# Nanobody designs against S-adenosylmethionine decarboxylase

The target is S-adenosylmethionine decarboxylase from Pseudomonadota.

Target sequence: MKNLAPEVFRQRLLIEGKYEIEVHVETVHQFFDALLSGLEANAAGDAIVNSSIGQGKPENQGIEAFIPLIESGVALYTWELSGFISLIIYTCKAFDENKALKIVEEFFQLSQMEFKSF

Starting nanobody, numbered sequentially along its chain: QVQLQESGGGLVQTGGSLRLSCKASGRTDDIFKMAWSRQAPGKQREFVASIGAVVGITYYSGSVKGRFTVSRDNAKETVYLQMNDLKPEDSAVYYCAARLRLRSGSPRDDYDYWGRGTQVTVSS

Structure prediction before any mutation:
């Protein structure tokens, strides 16, 4: 993939995993609080956290969430029946990826975890 | 390297209490999760409780939930397991474990370091 703007710093971390806890809207709000505190990041606005009925398909039910950060954002999705979570941290400011991984694994009690920086 | 040393085991009557300690030494600032597991004679080792190093989220097996409490003293690099309302089926060697590295595809119970264990015996 060509770097079309080498002078623009970007750091991106995709994290996916299987969870066994119950995840509700408040769980995701609490997660965003823990993540921002741990990464010493600041919200740029309110988090959007919605339960989705998956267009009537139970396999697609879950949470769709986003929190804007100063020069950053975090998108998060869950699939309730699969116990699957996928989130991406996209920043224009460096953050500690190992710490982010620890927070996600710890908060959701992941039984399996995959991740990639790109 | 990390070394883990359990203490606090012993003999106790049914309904009694014990507090186990696990002191970590060495390269401890890389620890992101610590856990307690136990193994009774003739049985497989089973998960008991865990505590995260960053947020401090705790998790318990169903068999101990409500009776056991895991906690951490960061200043002393020590994790505790408070065991209340002990039952004969809680008798086992209790092991402390620490996980340092996050690897893609690693299972939840993939711990890097283990202690030597401390015996807990609950009599009738």
């Amino acid at each position: 993939m060509k770097n079309l703007a080498p002078e623009v710093f970007r750091q991106r971390l995709l994290i996916e995993g299987k969870y066994e806890i119950e995840v509700h809207v408040e769980t995701v709000h609490q997660f965003f609080d823990a993540l921002l505190s741990g990464l010493e990041a600041n919200a740029a606005g309110d988090a959007i956290v919605n339960s989705s009925i998956g267009q009537g398909k139970p396999e697609n039910q879950g949470i769709e969430a986003f929190i804007p950060l100063i020069e950053s954002g975090v998108a998060l999705y869950t699939w309730e029946l699969s116990g699957f979570i996928s989130l991406i941290i996209y920043t224009c400011k460096a953050f500690d990826e190992n710490k982010a991984l620890k927070i996600v694994e710890e908060f959701f009690q992941l039984s399996q975890m995959e991740f990639k920086s790109f | 390297q990390v070394q883990l040393q359990e203490s606090g085991g012993g003999l106790v009557q049914t309904g009694g209490s014990l507090r186990l300690s696990c002191k970590a030494s060495g390269r401890t600032d890389d620890i992101f999760k610590m856990a307690w597991s136990r193994q009774a004679p003739g049985k497989q080792r089973e998960f008991v409780a865990s505590i995260g190093a960053v947020v401090g989220i705790t998790y318990y097996s169903g068999s101990v939930k409500g009776r056991f409490t895991v906690s951490r003293d960061n200043a002393k690099e020590t994790v505790y397991l408070q065991m209340n309302d002990l039952k004969p089926e809680d008798s086992a060697v209790y092991y402390c474990a620490a996980r340092l590295r996050l690897r893609s595809g690693s299972p939840r119970d993939d711990y890097d370091y283990w202690g030597r264990g401390t015996q807990v015996t609950v009599s009738s």

Nothing here has been tested at the bench, and all structures and effects on binding are computed predictions.

## F32S

With F32S in CDR1, the nanobody is expected to be a stronger binder than the starting design. F32 lies against target K102 and E105, whereas serine only grazes E105 and E106. Binder A53 gains a backbone hydrogen bond to target E106 and binder R101 meets target K102, although binder K33 loses its salt bridge to E105. Removing the ring may let neighboring loops settle against the target helix. This mutant becomes the template, the design on which further edits are made.

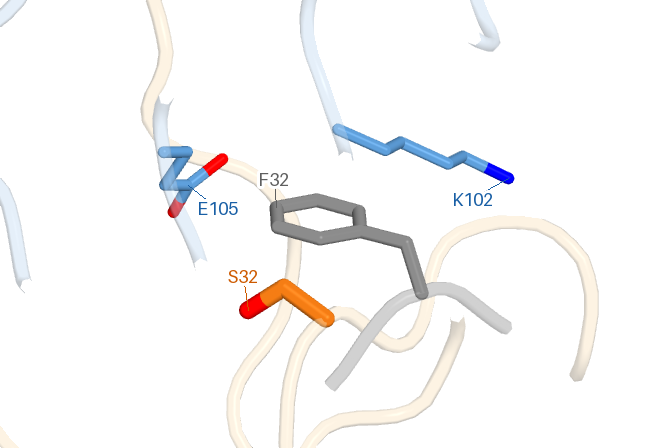
F32S beside target K102 and E105, with the old side chain in gray, the new one in orange and target residues in blue. Throughout, dashed lines are the polar contacts of just the one model drawn; a bond that most other predictions lack is treated as absent in the text.

## G52V

G52V in CDR2 makes the modelled interaction stronger. Glycine hardly reaches target E106, while valine rests against it. Binder V54 also meets E106, and binder R101 forms salt bridges with target E105 and E106, though binder D29 and G56 give up backbone hydrogen bonds. Valine plausibly fills space beside the glutamate's nonpolar stem. The edit joins the template.

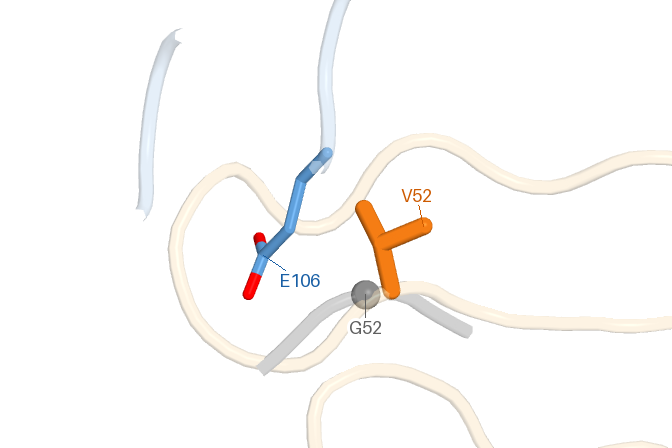
G52V beside target E106.

## V52Y

V52Y leaves predicted binding about the same. Tyrosine keeps the contact with target E106 and extends to Q109. The binder's CDR1 gains hydrogen bonds to target K102 and E105, but binder K33 loses its bond to Q109 and binder I57 leaves target F107. These changes may cancel out. The template keeps V52.

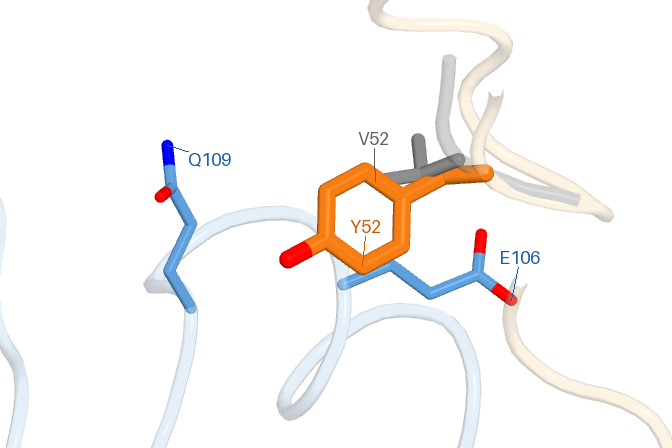
V52Y with target E106 and Q109.

## S32N

The calculation strongly disfavors S32N in CDR1. Asparagine touches more of the target than serine does, lying against K102 and E106 and hydrogen bonding to E105. However, binder K33 loses its bond to target Q109, and binder R101 loses its salt bridge to E105. The larger side chain may disturb its neighbors, although other contacts also form and the size of the loss is not fully explained. S32 stays.

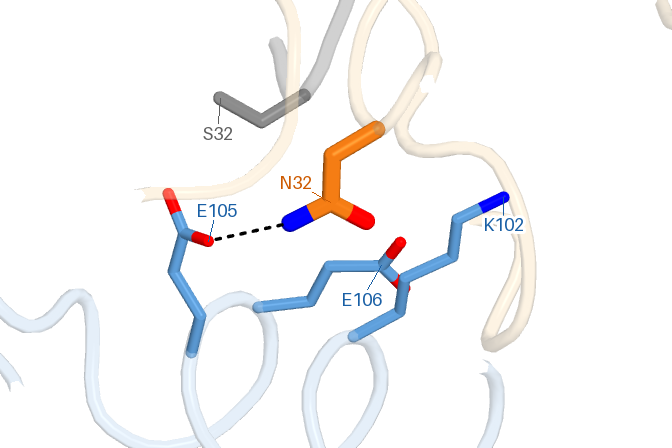
S32N with target K102, E105 and E106.

## R101Y

R101Y in CDR3 is favored by the calculation. Arginine forms salt bridges with target E105 and E106, but also brings its positive charge close to target K102. Tyrosine lies across the same residues and hydrogen bonds to E106. A neutral ring with a polar tip probably suits this patch of mixed charge, covering the side chains without repelling the lysine. Y101 is carried forward.

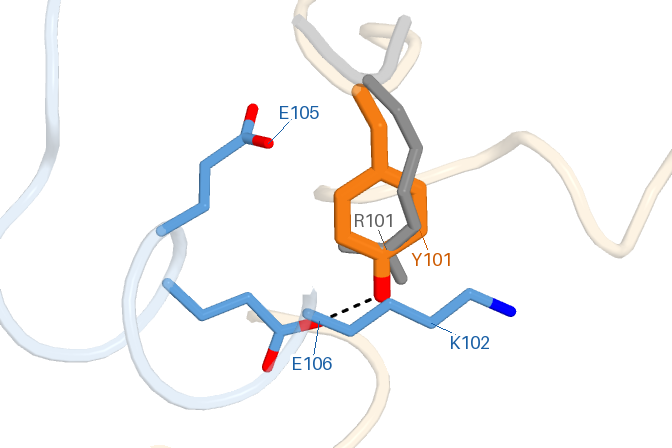
R101Y against target K102, E105 and E106.

## V54L

The modelled interaction is essentially unchanged by V54L in CDR2. Valine touches target K102 and E106, while leucine leans on target K99 instead. Both make the backbone hydrogen bond to E106, which may matter more than where the side chain lands. The template retains V54.

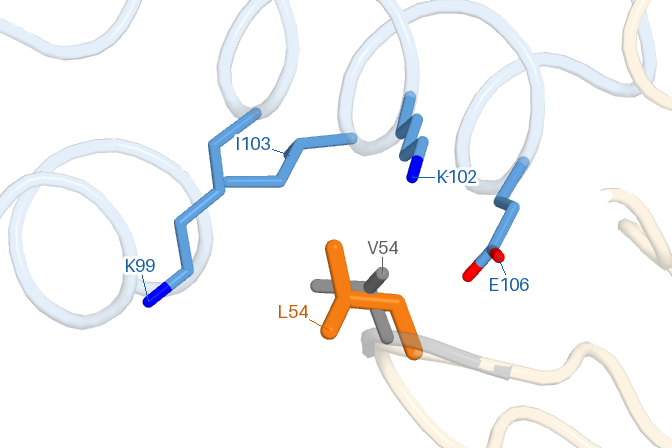
V54L among target K99, K102, I103 and E106.

## Y101K

The Y101K mutant is expected to be a much weaker binder. No reliable placement on the target emerges, so the lysine's contacts are unknown. The edit removes the ring that covers target K102, E105 and E106, and it would return a positive charge to the neighborhood of K102. Either could contribute. Y101 remains.

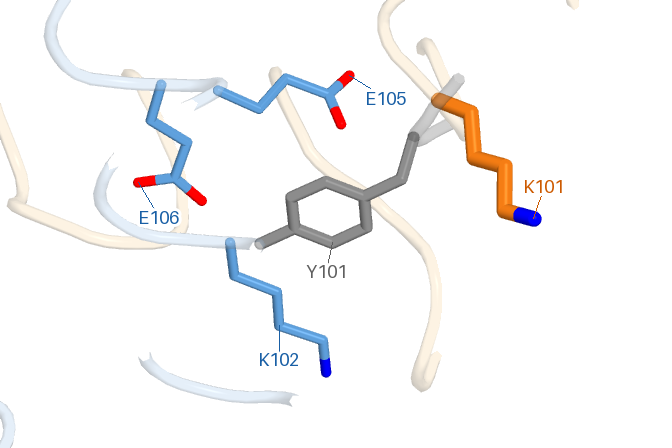
Y101K laid onto the template's pose, with target K102, E105 and E106.

## M34V/A53S

Together, M34V in CDR1 and A53S in CDR2 strengthen the modelled interaction. Binder position 34 has no consistent target contact before or after, and position 53 keeps its backbone hydrogen bond to target E106. The contacts therefore do not explain the gain. A change in internal packing or loop shape is possible, but neither edit can be credited alone. Both enter the template.

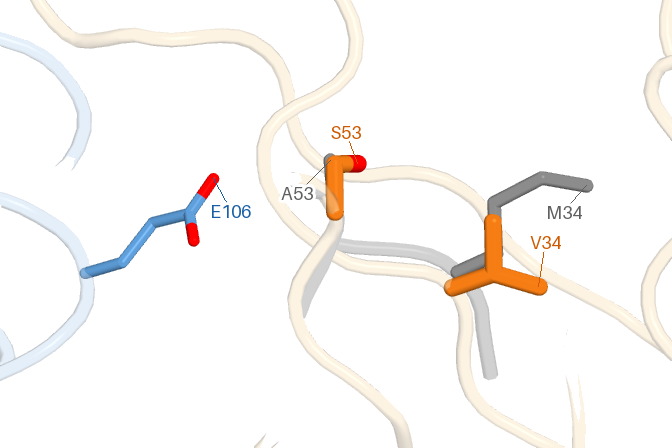
M34V/A53S with target E106.

## Y101R

Restoring arginine with Y101R is heavily disfavored by the calculation. The salt bridges to target E105 and E106 return, along with the like charge beside target K102. Binder D29 loses its backbone bond to K102 and binder V54 parts from target I103, while binder R108 gains a backbone bond to target S111. Here too, salt bridges appear to be a poor trade for the neutral ring. The template keeps tyrosine.

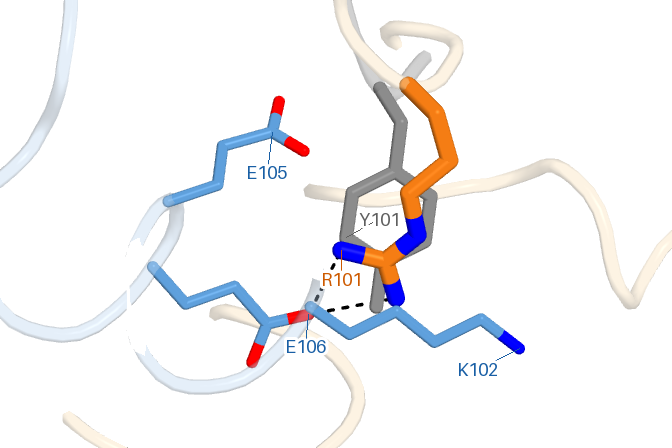
Y101R beside target K102, E105 and E106.

## Y59N

Y59N in CDR2 makes no appreciable difference to predicted binding. In the template, Y59 only brushes target Q109, and asparagine has no lasting contact with the target. This position seems peripheral, with little to lose when the ring goes. The edit is not adopted.

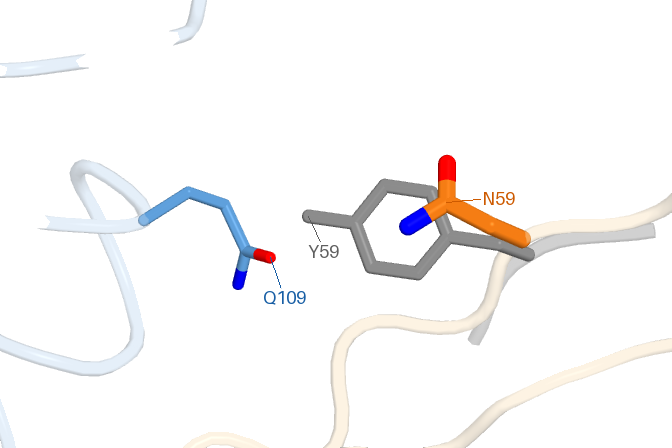
Y59N near target Q109.

## Y101N

With Y101N, the modelled interaction gets far weaker. The mutant has no dependable bound arrangement from which to read contacts. Asparagine is neutral and can hydrogen bond, but is probably too short to span target K102, E105 and E106 as tyrosine does. Avoiding a positive charge thus seems insufficient by itself, and Y101 stays.

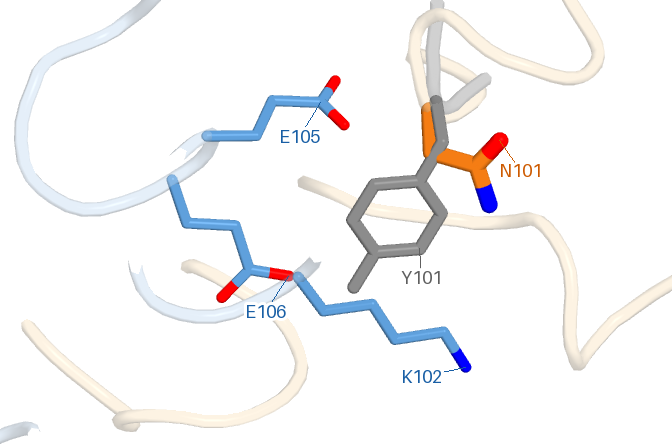
Y101N with target K102, E105 and E106.

## S32K

S32K is expected to give a weaker binder. Serine scarcely meets target E106, whereas lysine lies along E105 and E106 and forms a salt bridge with E105. As with S32N, binder K33 loses its hydrogen bond to target Q109, although V52Y loses that bond without a net penalty. Phenylalanine, asparagine and lysine all make more contact here than serine and all fare worse, which suggests that this position needs to leave room. S32 is retained.

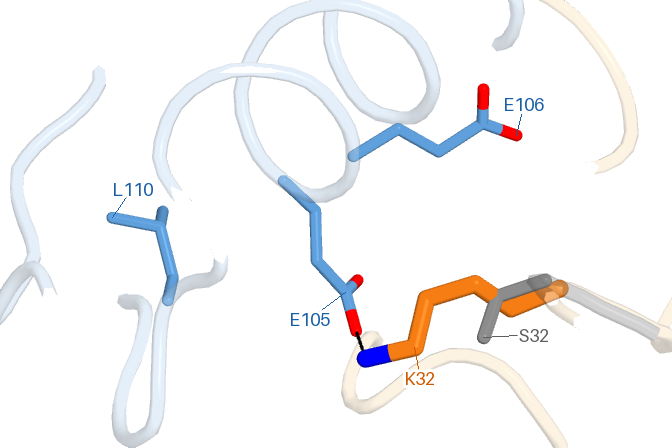
S32K with target E105, E106 and L110.

## S53G

The calculation disfavors S53G in CDR2 by a wide margin. Serine bonds to target E106 through its backbone, while the glycine mutant cannot be placed with any certainty. Both alanine and serine support that bond, so glycine's extra flexibility may unsettle the loop that presents it. The template keeps S53.

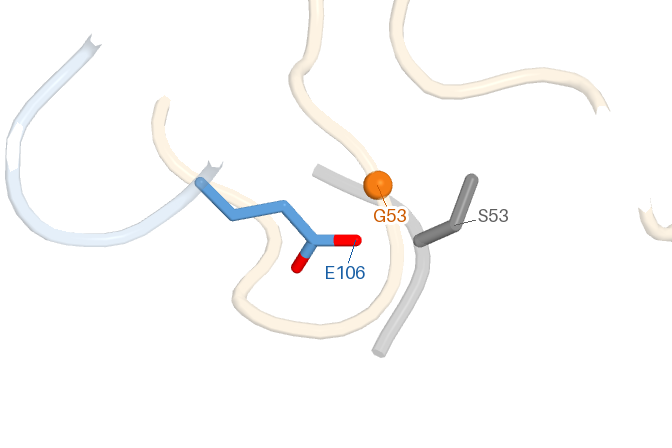
S53G beside target E106.

## I57V/R103V

Pairing I57V in CDR2 with R103V in CDR3 weakens the modelled interaction. Binder I57 rests on target F107, and the shorter valine no longer holds that contact. Binder position 103 touches target F115 as either arginine or valine. The lost hydrophobic contact is a plausible cause, but the effects of the two edits cannot be separated. Neither is kept.

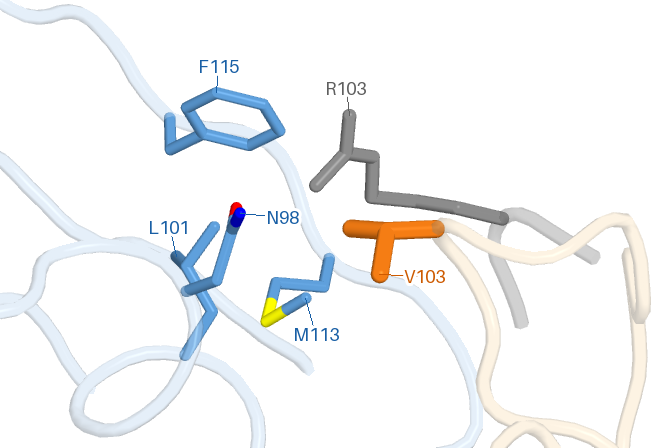
R103V with target N98, L101, M113 and F115.

## K33Q

K33Q in CDR1 is neither favored nor disfavored by the calculation. Glutamine hydrogen bonds to target Q109 just as lysine does, so the positive charge appears dispensable in this template. Elsewhere, binder R108 gains a backbone bond to target S111 and binder D29 loses its own to target K102. K33 stays.

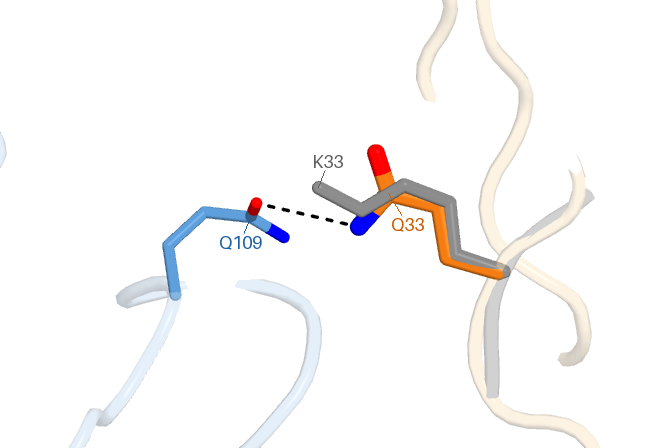
K33Q beside target Q109.

## Y101H/L102Y

The CDR3 mutant Y101H/L102Y is expected to be a far weaker binder. Histidine still touches target K102 and E105 and hydrogen bonds to E106, but no longer lies against that glutamate. At binder position 102, tyrosine keeps the backbone bond to E105 and the contacts with target S111 and Q112, while its side chain leaves target E105 and L110 for M113. Reduced coverage of the glutamates may explain the loss, with either edit or both responsible. The template is unchanged.

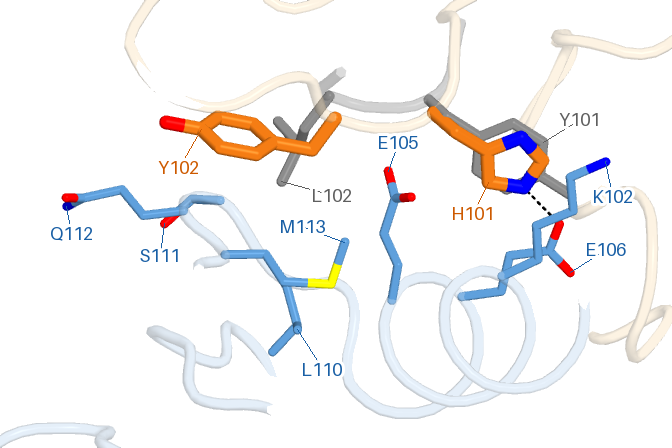
Y101H/L102Y with target K102, E105, E106, L110, S111, Q112 and M113.

## F32S/M34V/G52V/A53S/R101Y

The best design carries F32S/M34V/G52V/A53S/R101Y and is expected to be a much stronger binder than the starting nanobody. Its interface is predicted with moderate confidence.

Final sequence: QVQLQESGGGLVQTGGSLRLSCKASGRTDDISKVAWSRQAPGKQREFVASIVSVVGITYYSGSVKGRFTVSRDNAKETVYLQMNDLKPEDSAVYYCAARLYLRSGSPRDDYDYWGRGTQVTVSS

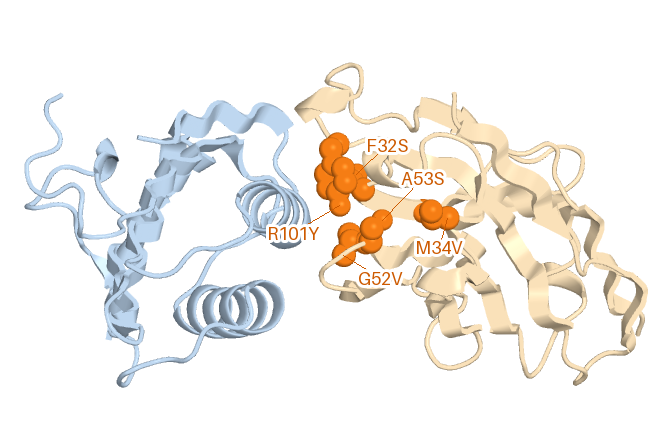
The whole final complex, with the target in pale blue, the binder in pale orange and side chains that differ from the start as orange spheres.

The predictions favor a binder built around the target helix bearing K102, E105 and E106, with E106 at the center. In CDR2, the backbones of S53, V54 and V55 hydrogen bond to this glutamate, while V54 and V55 cover target I103 and I57 reaches target F107. Binder position 52 does better with a side chain that meets E106, valine and tyrosine serving about equally, and position 54 accepts valine or leucine. S53 is favored together with V34, though their separate contributions are unknown.

In CDR3, the calculation prefers tyrosine at position 101, a neutral ring that spans the charged patch and bonds to E106. Binder L102 extends the interface from target E105 to L110, S111 and Q112, and binder R103 reaches target F115. In CDR1, a small serine is preferred at position 32, and either lysine or glutamine at 33 supplies the hydrogen bond to target Q109.

The predictions argue against larger residues at binder position 32, glycine at 53, and arginine, lysine or asparagine at 101, as well as the pairs I57V/R103V and Y101H/L102Y. Although the target's glutamates seem to invite positive charges, the side chains that form salt bridges from positions 32 and 101 are disfavored relative to neutral ones of suitable shape.